# Reshaping a minibinder against ribosomal protein bS6

The starting design was an 89-residue minibinder that laid a five-stranded sheet across small ribosomal subunit protein bS6 from a Deltaproteobacteria bacterium. All structures and outcomes here come from computational prediction, and real binding may differ.

Target: MRLYENIVIVAPDCTKEEEEELIKRVQGYMERQGAEIVRVDDWGVRKLAYLIKGKDKGHYFFYLLNMDEGAVTGLDKFYRTMDLILRHMFVVADEKAKEFEKPPEPVVFSEVEGETVRE

Starting binder: QKPKIIPALFEMKGNWYVIAWLSEEEMIMYRIRKAGGIDLITHKDDGESATTTVKKISKKEFKEFVEEARKEFEEPFEESEEFKEWVER

Structure prediction before any mutation:
């Protein structure tokens, strides 16, 4: 289990009903993959520099998810099946523990490095 | 064609997130901790799979992005006075 930030960009012109159904399907799938939804934030609609799937705007959602790498792979494949999802990404969330190194701890402290997340 | 940077600024949990670039194949985002530290996050997607790379960068490097954004867009971060003040520190 690791904490991930997941950004999902949704078509801006779907109906309220379509959006609600999309959200239910996505969150239901997250739960079936064993992901814990720590928080969800509606970041709103923003213009896009390029058309993505014919859209010049996107509706951004931010998810903080506690899950295994297998769930990341499953969600990635799931998102690709959904026409209303224009784009998505996963990145490992920051862990505050790395900023509170404690000299007397017997274990090697984690180094802060560039990270790669497979999707 | 020359890509245009249209930065989108979001704030949550003591972080700022700046989407610096977004296309079907690539997303570039800055994850900025108000307490200190900036990650440059690059997501590349070839339609079948994706790779995310996280690199720590300096505030000077981020300021270079801000200067470029200001050349392309009028007041690209107007919605946040706190962010604008932080950039200038």
């Amino acid at each position: 289990m690791r904490l991930y930030e997941n950004i999902v960009i949704v078509a801006p012109d779907c109906t309220k009903e379509e959006e609600e159904e999309l959200i239910k399907r996505v969150q239901g799938y997250m739960e079936r993959q064993g992901a814990e939804i720590v928080r969800v934030d509606d970041w709103g609609v923003r213009k896009l520099a390029y058309l993505i799937k014919g859209k010049d705007k996107g509706h951004y959602f931010f998810y903080l998810l506690n899950m295994d790498e297998g769930a990341v792979t499953g969600l990635d494949k799931f998102y690709r099946t959904m026409d209303l999802i224009l784009r998505h990404m996963f990145v490992v969330a920051d862990e505050k523990a790395k900023e509170f190194e404690k000299p007397p701890e017997p274990v090697v402290f984690s180094e802060v490095e560039g990270e790669t997340v497979r999707e | 064609q020359k890509p245009k940077i249209i930065p989108a600024l979001f704030e949550m949990k003591g972080n700022w997130y700046v989407i610096a670039w977004l296309s079907e194949e690539e997303m570039i985002m800055y994850r900025i901790r108000k307490a200190g530290g900036i990650d440059l996050i690059t997501h590349k997607d070839d339609g079948e799979s994706a790779t995310t790379t996280v690199k720590k960068i300096s505030k000077k490097e981020f300021k270079e992005f801000v200067e470029e954004a200001r050349k392309e867009f009028e007041e690209p971060f107007e919605e946040s006075e706190e962010f604008k003040e932080w950039v200038e520190r």

The binder's Phe10, Met12 and Tyr17 gathered around target Trp43, while its Met27, Met29 and His43 covered target Met89. Binder Arg31, Arg33 and Asp45 formed salt bridges with target Glu5, Asp94 and Arg80, respectively.

Each trial modified the baseline, the best design up to that point. Substituted residues always belong to the binder, and the partners they touch belong to the target.

## Trial 1: Met29→Phe + Glu48→Ala + Thr52→Asp

Met29 rested on target Ile7 and Met89, and loop residue Glu48 grazed Asp76 and Arg80. Thr52, on strand 5, touched Val91 and hydrogen-bonded to the Phe90 backbone.

The combination was a large predicted loss for binding. The binder shifted, and although Phe29 kept its partners, Asp52 lost threonine's hold on both Phe90 and Val91. A carboxylate probably suited this nonpolar spot poorly.

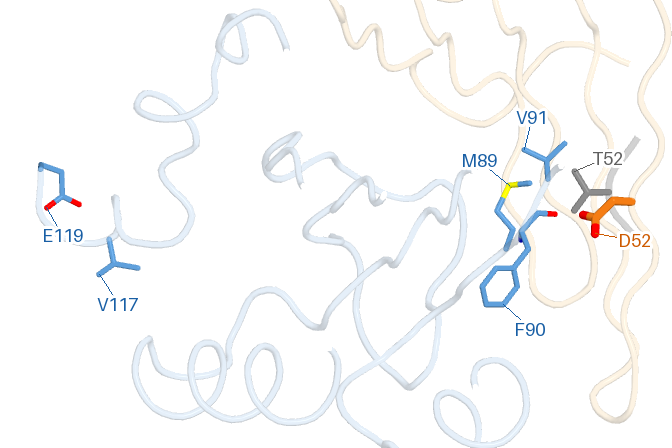
Thr52→Asp near target Met89, Phe90 and Val91, with the old side chain gray, the new one orange and target residues blue. Throughout, dashed lines are the polar contacts of just the one model drawn; the text counts only contacts that most of the models share.

## Trial 2: Met12→Phe + Arg33→Ile + Ala50→Pro

Met12, on strand 1, lay against target Arg39, Asp41, Trp43 and Phe62. Arg33 paired with Asp94, and Ala50 skimmed Arg80.

With these substitutions, modelled affinity fell. In a shifted arrangement, Phe12 traded Trp43 for Leu64, and Ile33 could not form the salt bridge. Binder Gly47 also lost its hydrogen bond to Arg80, perhaps because proline distorted the nearby strand.

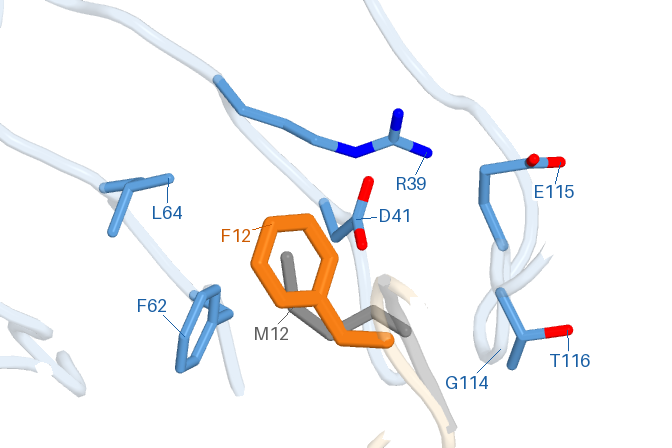
Met12→Phe near target Arg39, Asp41, Phe62 and Leu64, with the old binder overlaid on the new pose.

## Trial 3: Ser23→Lys + Gly47→Trp + Val54→Tyr

Ser23 and Gly47 made backbone hydrogen bonds to target Arg87 and Arg80, respectively. Val54, on strand 5, brushed Val91.

The variant's predicted interaction was far weaker than the baseline's, and it could not be placed reliably on the target. Every replacement added bulk, so crowding was a plausible cause.

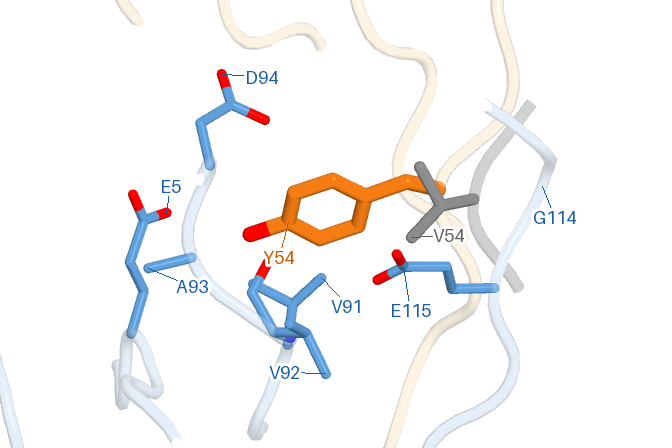
Val54→Tyr near target Val91, Val92 and Ala93, with the variant overlaid on the earlier pose.

## Trial 4: Phe10→Tyr + Asp39→Ala + Ile41→Gly

Phe10, on strand 1, nestled among target Trp43, Arg46 and Tyr60. On strand 4, Asp39 sat near the like-charged Asp94, and Ile41 covered Val91.

The set was a computed loss for binding. The binder moved, Tyr10 kept only Trp43, and Gly41 hardly reached Val91. Binder Met12 also left Asp41, Trp43 and Phe62. The lost packing probably outweighed any relief from charge repulsion.

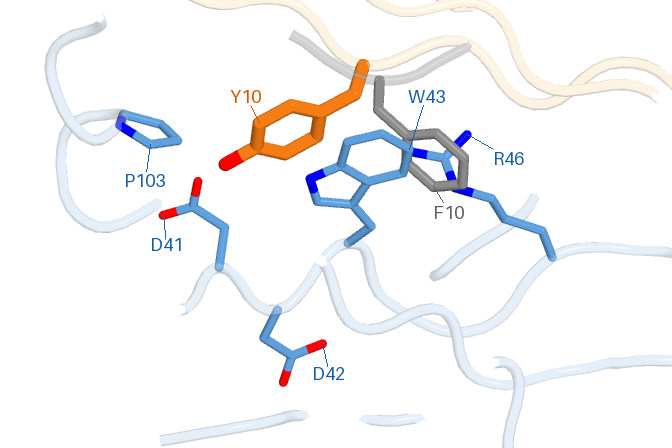
Phe10→Tyr near target Trp43 and Arg46, with the old binder overlaid on the new pose.

## Trial 5: Gln1→Glu + Phe10→Ala + Glu24→Ala

Gln1 had no regular partner, while Phe10 occupied the Trp43 site. Loop residue Glu24 touched target Ile52 and hydrogen-bonded with Lys53 and Arg87.

As a result of the changes, expected affinity dropped. The binder settled differently, with Ala24 exchanging its old contacts for a backbone bond to Tyr50. Ala10 retained just Trp43, its methyl group presumably too small to replace the ring.

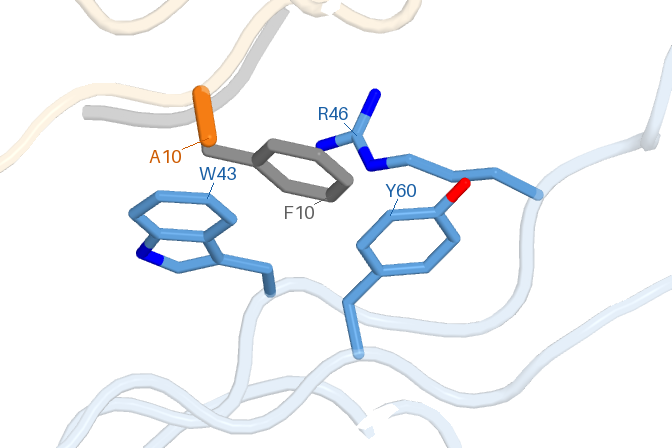
Phe10→Ala beside target Trp43, Arg46 and Tyr60.

## Trial 6: Phe10→Ile + Glu26→Asp + Arg31→Lys

Phe10 spanned target Trp43, Arg46 and Tyr60, and Glu26 grazed Arg87. Arg31, on strand 3, paired with Glu5 and hydrogen-bonded to the Val92 backbone.

The modelled interaction lost much of its strength. In a displaced binder, Ile10 missed Tyr60. Lys31 formed salt bridges with Glu5 and Asp94 but gave up the Val92 bond, suggesting that arginine's broad guanidinium group supplied more than charge.

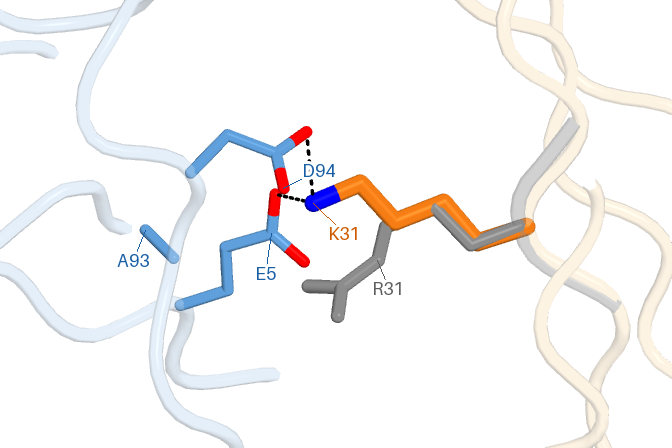
Arg31→Lys near target Glu5, Ala93 and Asp94, with the old binder overlaid on the new pose.

## Trial 7: Phe10→Leu + Met27→Lys + Ile41→Leu

Phe10 sat by target Trp43, Met27 on strand 3 lay over Arg87 and Met89, and Ile41 met Val91.

Together these were a heavy predicted loss, and no dependable binding arrangement emerged. Lysine may have brought an unwelcome positive charge toward Arg87, while the leucines altered the shape of hydrophobic contacts.

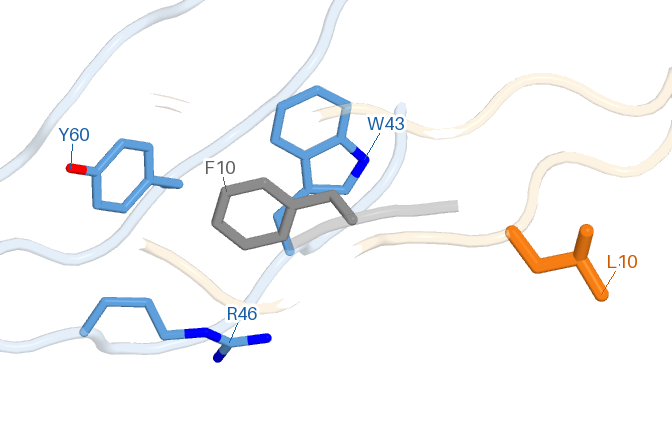
Phe10→Leu beside target Trp43, Arg46 and Tyr60, with the variant overlaid on the earlier pose.

## Trial 8: Ala20→Ile + Glu25→Thr + Asp46→Asn

Ala20 on strand 2 and Asp46 in a loop had no lasting target contacts. Glu25, also in a loop, skimmed target Arg87.

Computed affinity rose, and the variant became the baseline. None of the new side chains held the target, but the binder repositioned. Its Trp21 took over from Leu22 on target Ile9, and its Lys13 and Asn15 reached Glu101 and Phe100. Binder Ser23 and Met27 released Arg87. The benefit was probably indirect, perhaps with strand-favoring isoleucine steadying the sheet, though no substitution was tested alone.

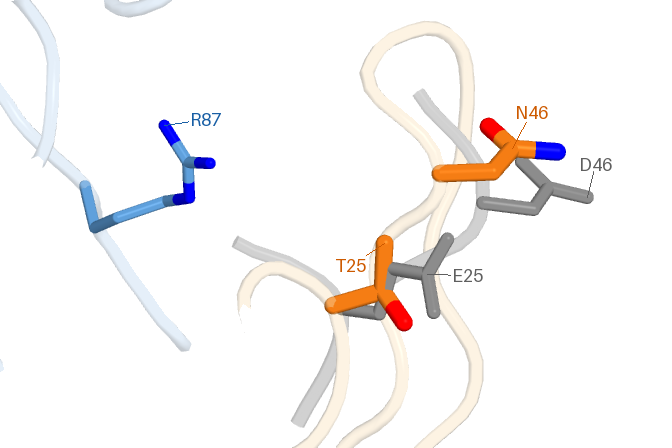
Glu25→Thr and Asp46→Asn, shown with target Arg87.

## Trial 9: Ala8→Val + Phe10→Leu + Ile19→Lys

Ala8 touched target Arg46, while Phe10 and strand 2's Ile19 both leaned on Tyr60.

The predicted interaction fell far below the baseline's. Val8 kept Arg46, but Leu10 no longer reached Tyr60. Lys19 hydrogen-bonded to that tyrosine, and binder Trp21 stopped doing so. Tyr60 seemed to prefer its original hydrophobic neighbors.

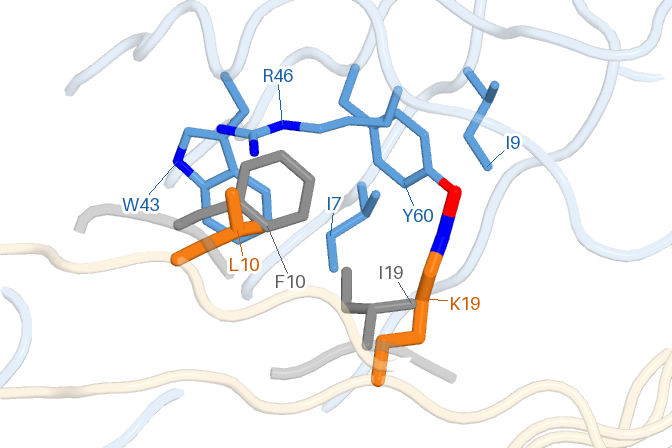
Phe10→Leu and Ile19→Lys near target Trp43, Arg46 and Tyr60.

## Trial 10: Ile38→Val + Ser49→Glu + Ala69→Tyr

Neither Ile38 on strand 4 nor Ala69 in the first helix engaged the target consistently. Loop residue Ser49 brushed target Arg80.

The trio was a modelled gain for binding and was carried forward as the baseline. Val38 and Tyr69 stayed off the interface, Glu49 only grazed Arg80, and binder Lys13 left Glu101. Attraction between glutamate and arginine may have helped, but the contacts offered no clear explanation.

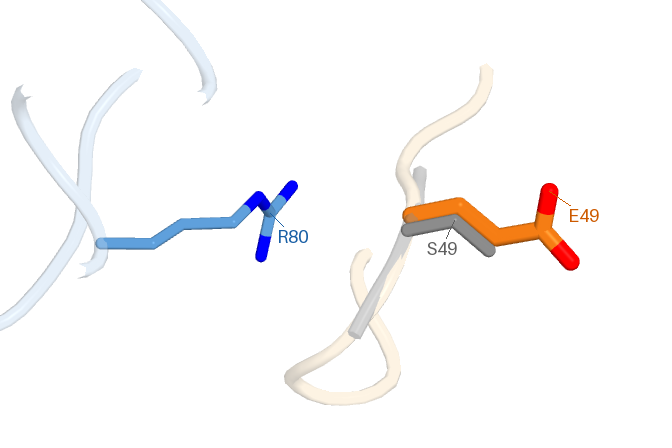
Ser49→Glu near target Arg80.

## Trial 11: Asn15→Tyr + His43→Tyr + Glu48→Val

Asn15 and Glu48 lightly touched target Asp94 and Arg80, respectively. His43, on strand 4, rested on Met89 and hydrogen-bonded to the His88 backbone.

Predicted affinity declined. Yet Tyr43 kept histidine's contacts, and Tyr15 hydrogen-bonded to Asp94 and lay against Phe100. The contacts did not account for the decline, though removing an acid near Arg80 might have contributed.

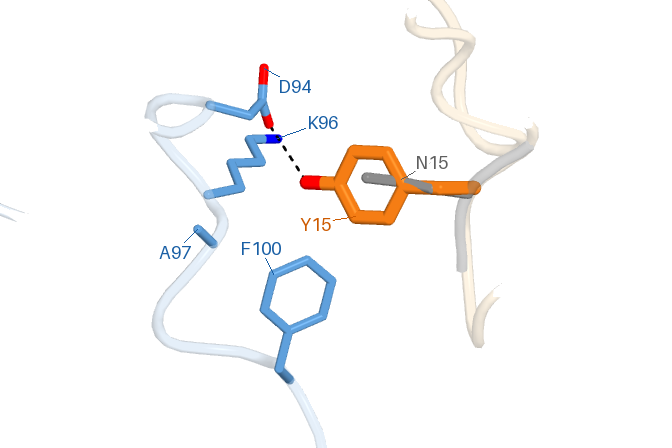
Asn15→Tyr near target Asp94, Lys96 and Phe100.

## Trial 12: Trp21→Asp + Arg33→Leu + Gly47→Asp

Trp21, on strand 2, sat among target Ile9, Leu48, Ile52 and Arg87 and hydrogen-bonded to Tyr60. Arg33 paired with Asp94 and touched Lys96, and Gly47's backbone bonded to Arg80.

The computed interaction weakened sharply. Asp21 and Asp47 formed salt bridges with Arg87 and Arg80, while Leu33 lost the one with Asp94. The new ion pairs probably could not repay emptying the tryptophan's largely hydrophobic pocket.

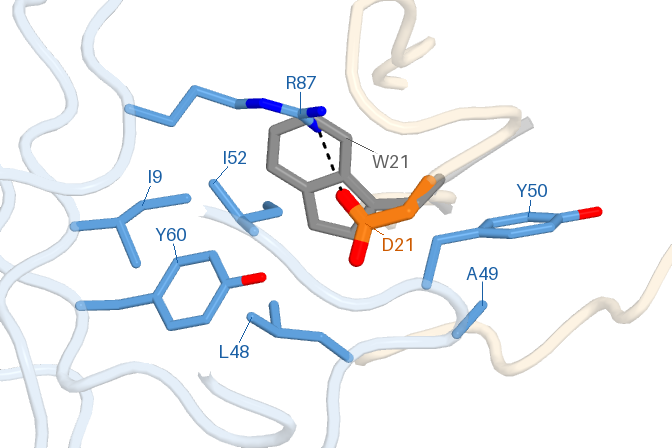
Trp21→Asp among target Ile9, Leu48, Ile52, Tyr60 and Arg87.

## Trial 13: Met27→Leu + Ile41→Ala + Gly47→Ala

Met27 and Ile41 shared target Met89, with Ile41 also covering Val91. Gly47 held Arg80 through its backbone.

This was a major expected loss for binding. Leu27 kept Met89, but Ala41 lost it, and Ala47 dropped the hydrogen bond. Backbone bonds from binder Lys4 to Tyr50 and Leu9 to Arg46 also vanished. The loop may have needed glycine's flexibility, and position 41 a larger side chain.

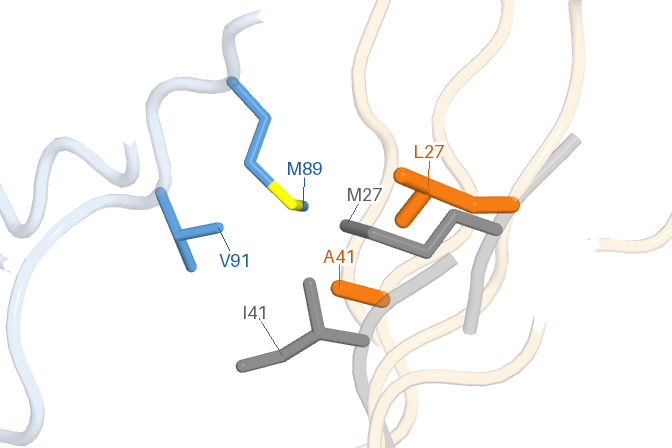
Ile41→Ala and Met27→Leu beside target Met89 and Val91.

## Trial 14: Lys4→Met + Leu22→Ile + Ile41→Leu

Lys4 and Leu22 each made a backbone hydrogen bond to target Tyr50, and Ile41 bridged Met89 and Val91.

Modelled affinity dropped steeply. The binder slid, both Tyr50 bonds disappeared, and Leu41 kept only Val91. Ile22 found Leu48, Ala49 and Arg87, but binder Trp21 lost Ile9, Leu48 and Ile52. Even swaps between isomers apparently could upset the fit.

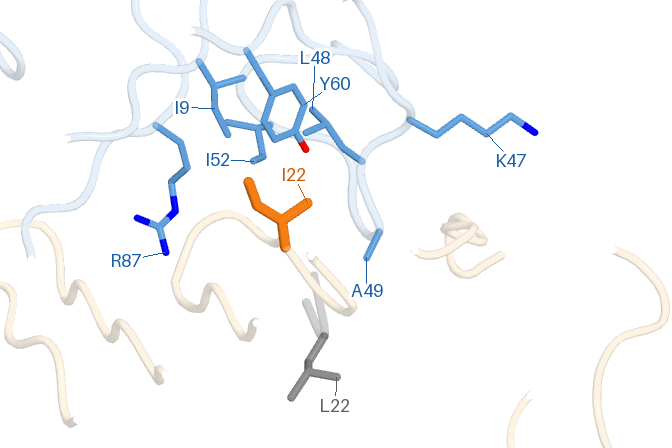
Leu22→Ile near target Leu48, Ala49 and Arg87, with the old binder overlaid on the new pose.

## Trial 15: Arg31→Tyr + Glu48→Tyr + Thr52→Met

Arg31 held target Glu5 and the Val92 backbone, and Glu48 skimmed Arg80. Thr52 touched Val91 and bonded to the Phe90 backbone.

The variant's predicted interaction was much weaker. Tyr31 lost both the salt bridge and the hydrogen bond. Met52 touched Val91 and Pro106 but lacked threonine's hydroxyl. As the binder moved, its Ile41 left Val91 and its His43 released His88. The missing polar anchors were a likely cause.

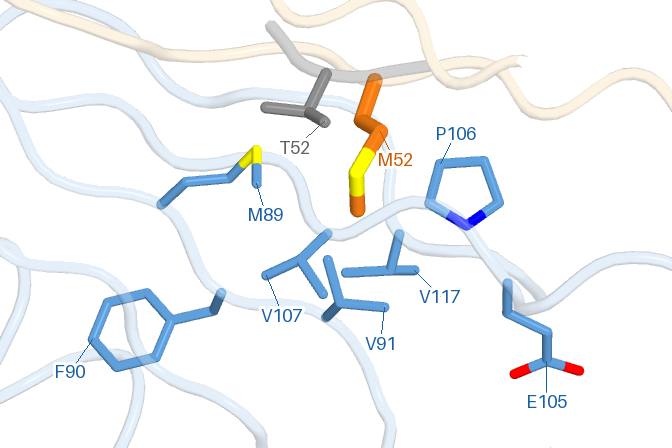
Thr52→Met near target Phe90, Val91 and Pro106.

## Trial 16: Ile6→Val + Met27→Asp + Glu49→Trp

Ile6, in the N-terminal loop, rested on target Ala49. Met27 covered Met89, and Glu49 grazed Arg80.

The changes were a large computed loss for binding. Val6 scarcely reached Ala49, and binder Lys4 lost its bond to Tyr50. Asp27 traded Met89 for a salt bridge with Arg87, while Trp49 met Arg118 and Glu119. The new contacts probably failed to replace the lost nonpolar packing.

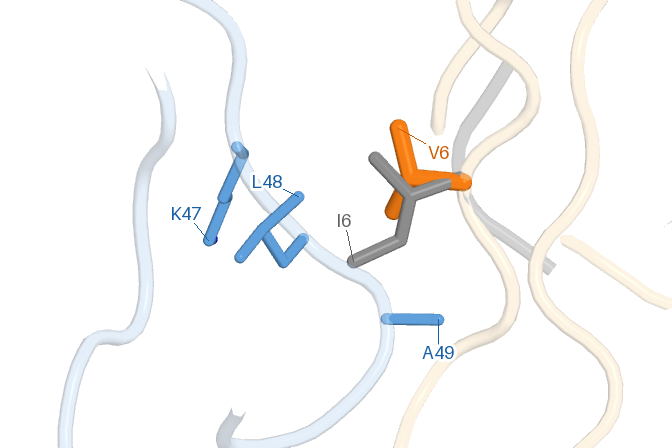
Ile6→Val near target Lys47, Leu48 and Ala49.

## The resulting design

The best design came from trial 10 and carried Ala20→Ile + Glu25→Thr + Ile38→Val + Asp46→Asn + Ser49→Glu + Ala69→Tyr. It was predicted to bind far better than the start, with a confidently modelled interface.

Final binder: QKPKIIPALFEMKGNWYVIIWLSETEMIMYRIRKAGGVDLITHKDNGEEATTTVKKISKKEFKEFVEEYRKEFEEPFEESEEFKEWVER

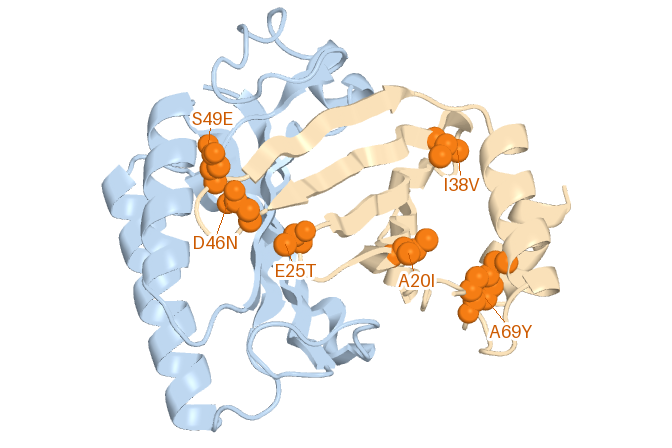
The final complex, with the target pale blue, the binder pale orange and side chains that differ from the start as orange spheres.

## What bS6 wants from a binder

Substitutions always came in groups, so preferences at single positions remained inferences. The predictions favored hydrophobic coverage of the target's sheet: binder Phe10, Met12 and Tyr17 around target Trp43, Ile19 on Tyr60, and Trp21 in the pocket formed by Ile9, Leu48 and Ile52. Binder Met27, Met29 and Ile41 supplied nonpolar cover for target Met89, with Ile41 extending to Val91.

Around that core, they favored specific polar partners: binder Arg31 for target Glu5 and the Val92 backbone, Arg33 for Asp94, and Asp45 for Arg80. Binder His43 and Thr52 bonded to the target backbone at His88 and Phe90, and a flexible Gly47 appeared to suit the loop beside Arg80.

The predictions argued against trading hydrophobic packing for salt bridges, replacing Phe10 or Ile41 even with close relatives, and adding a side chain at Gly47. They favored keeping the central contacts and varying positions with little or no direct contact, where all the retained substitutions lay.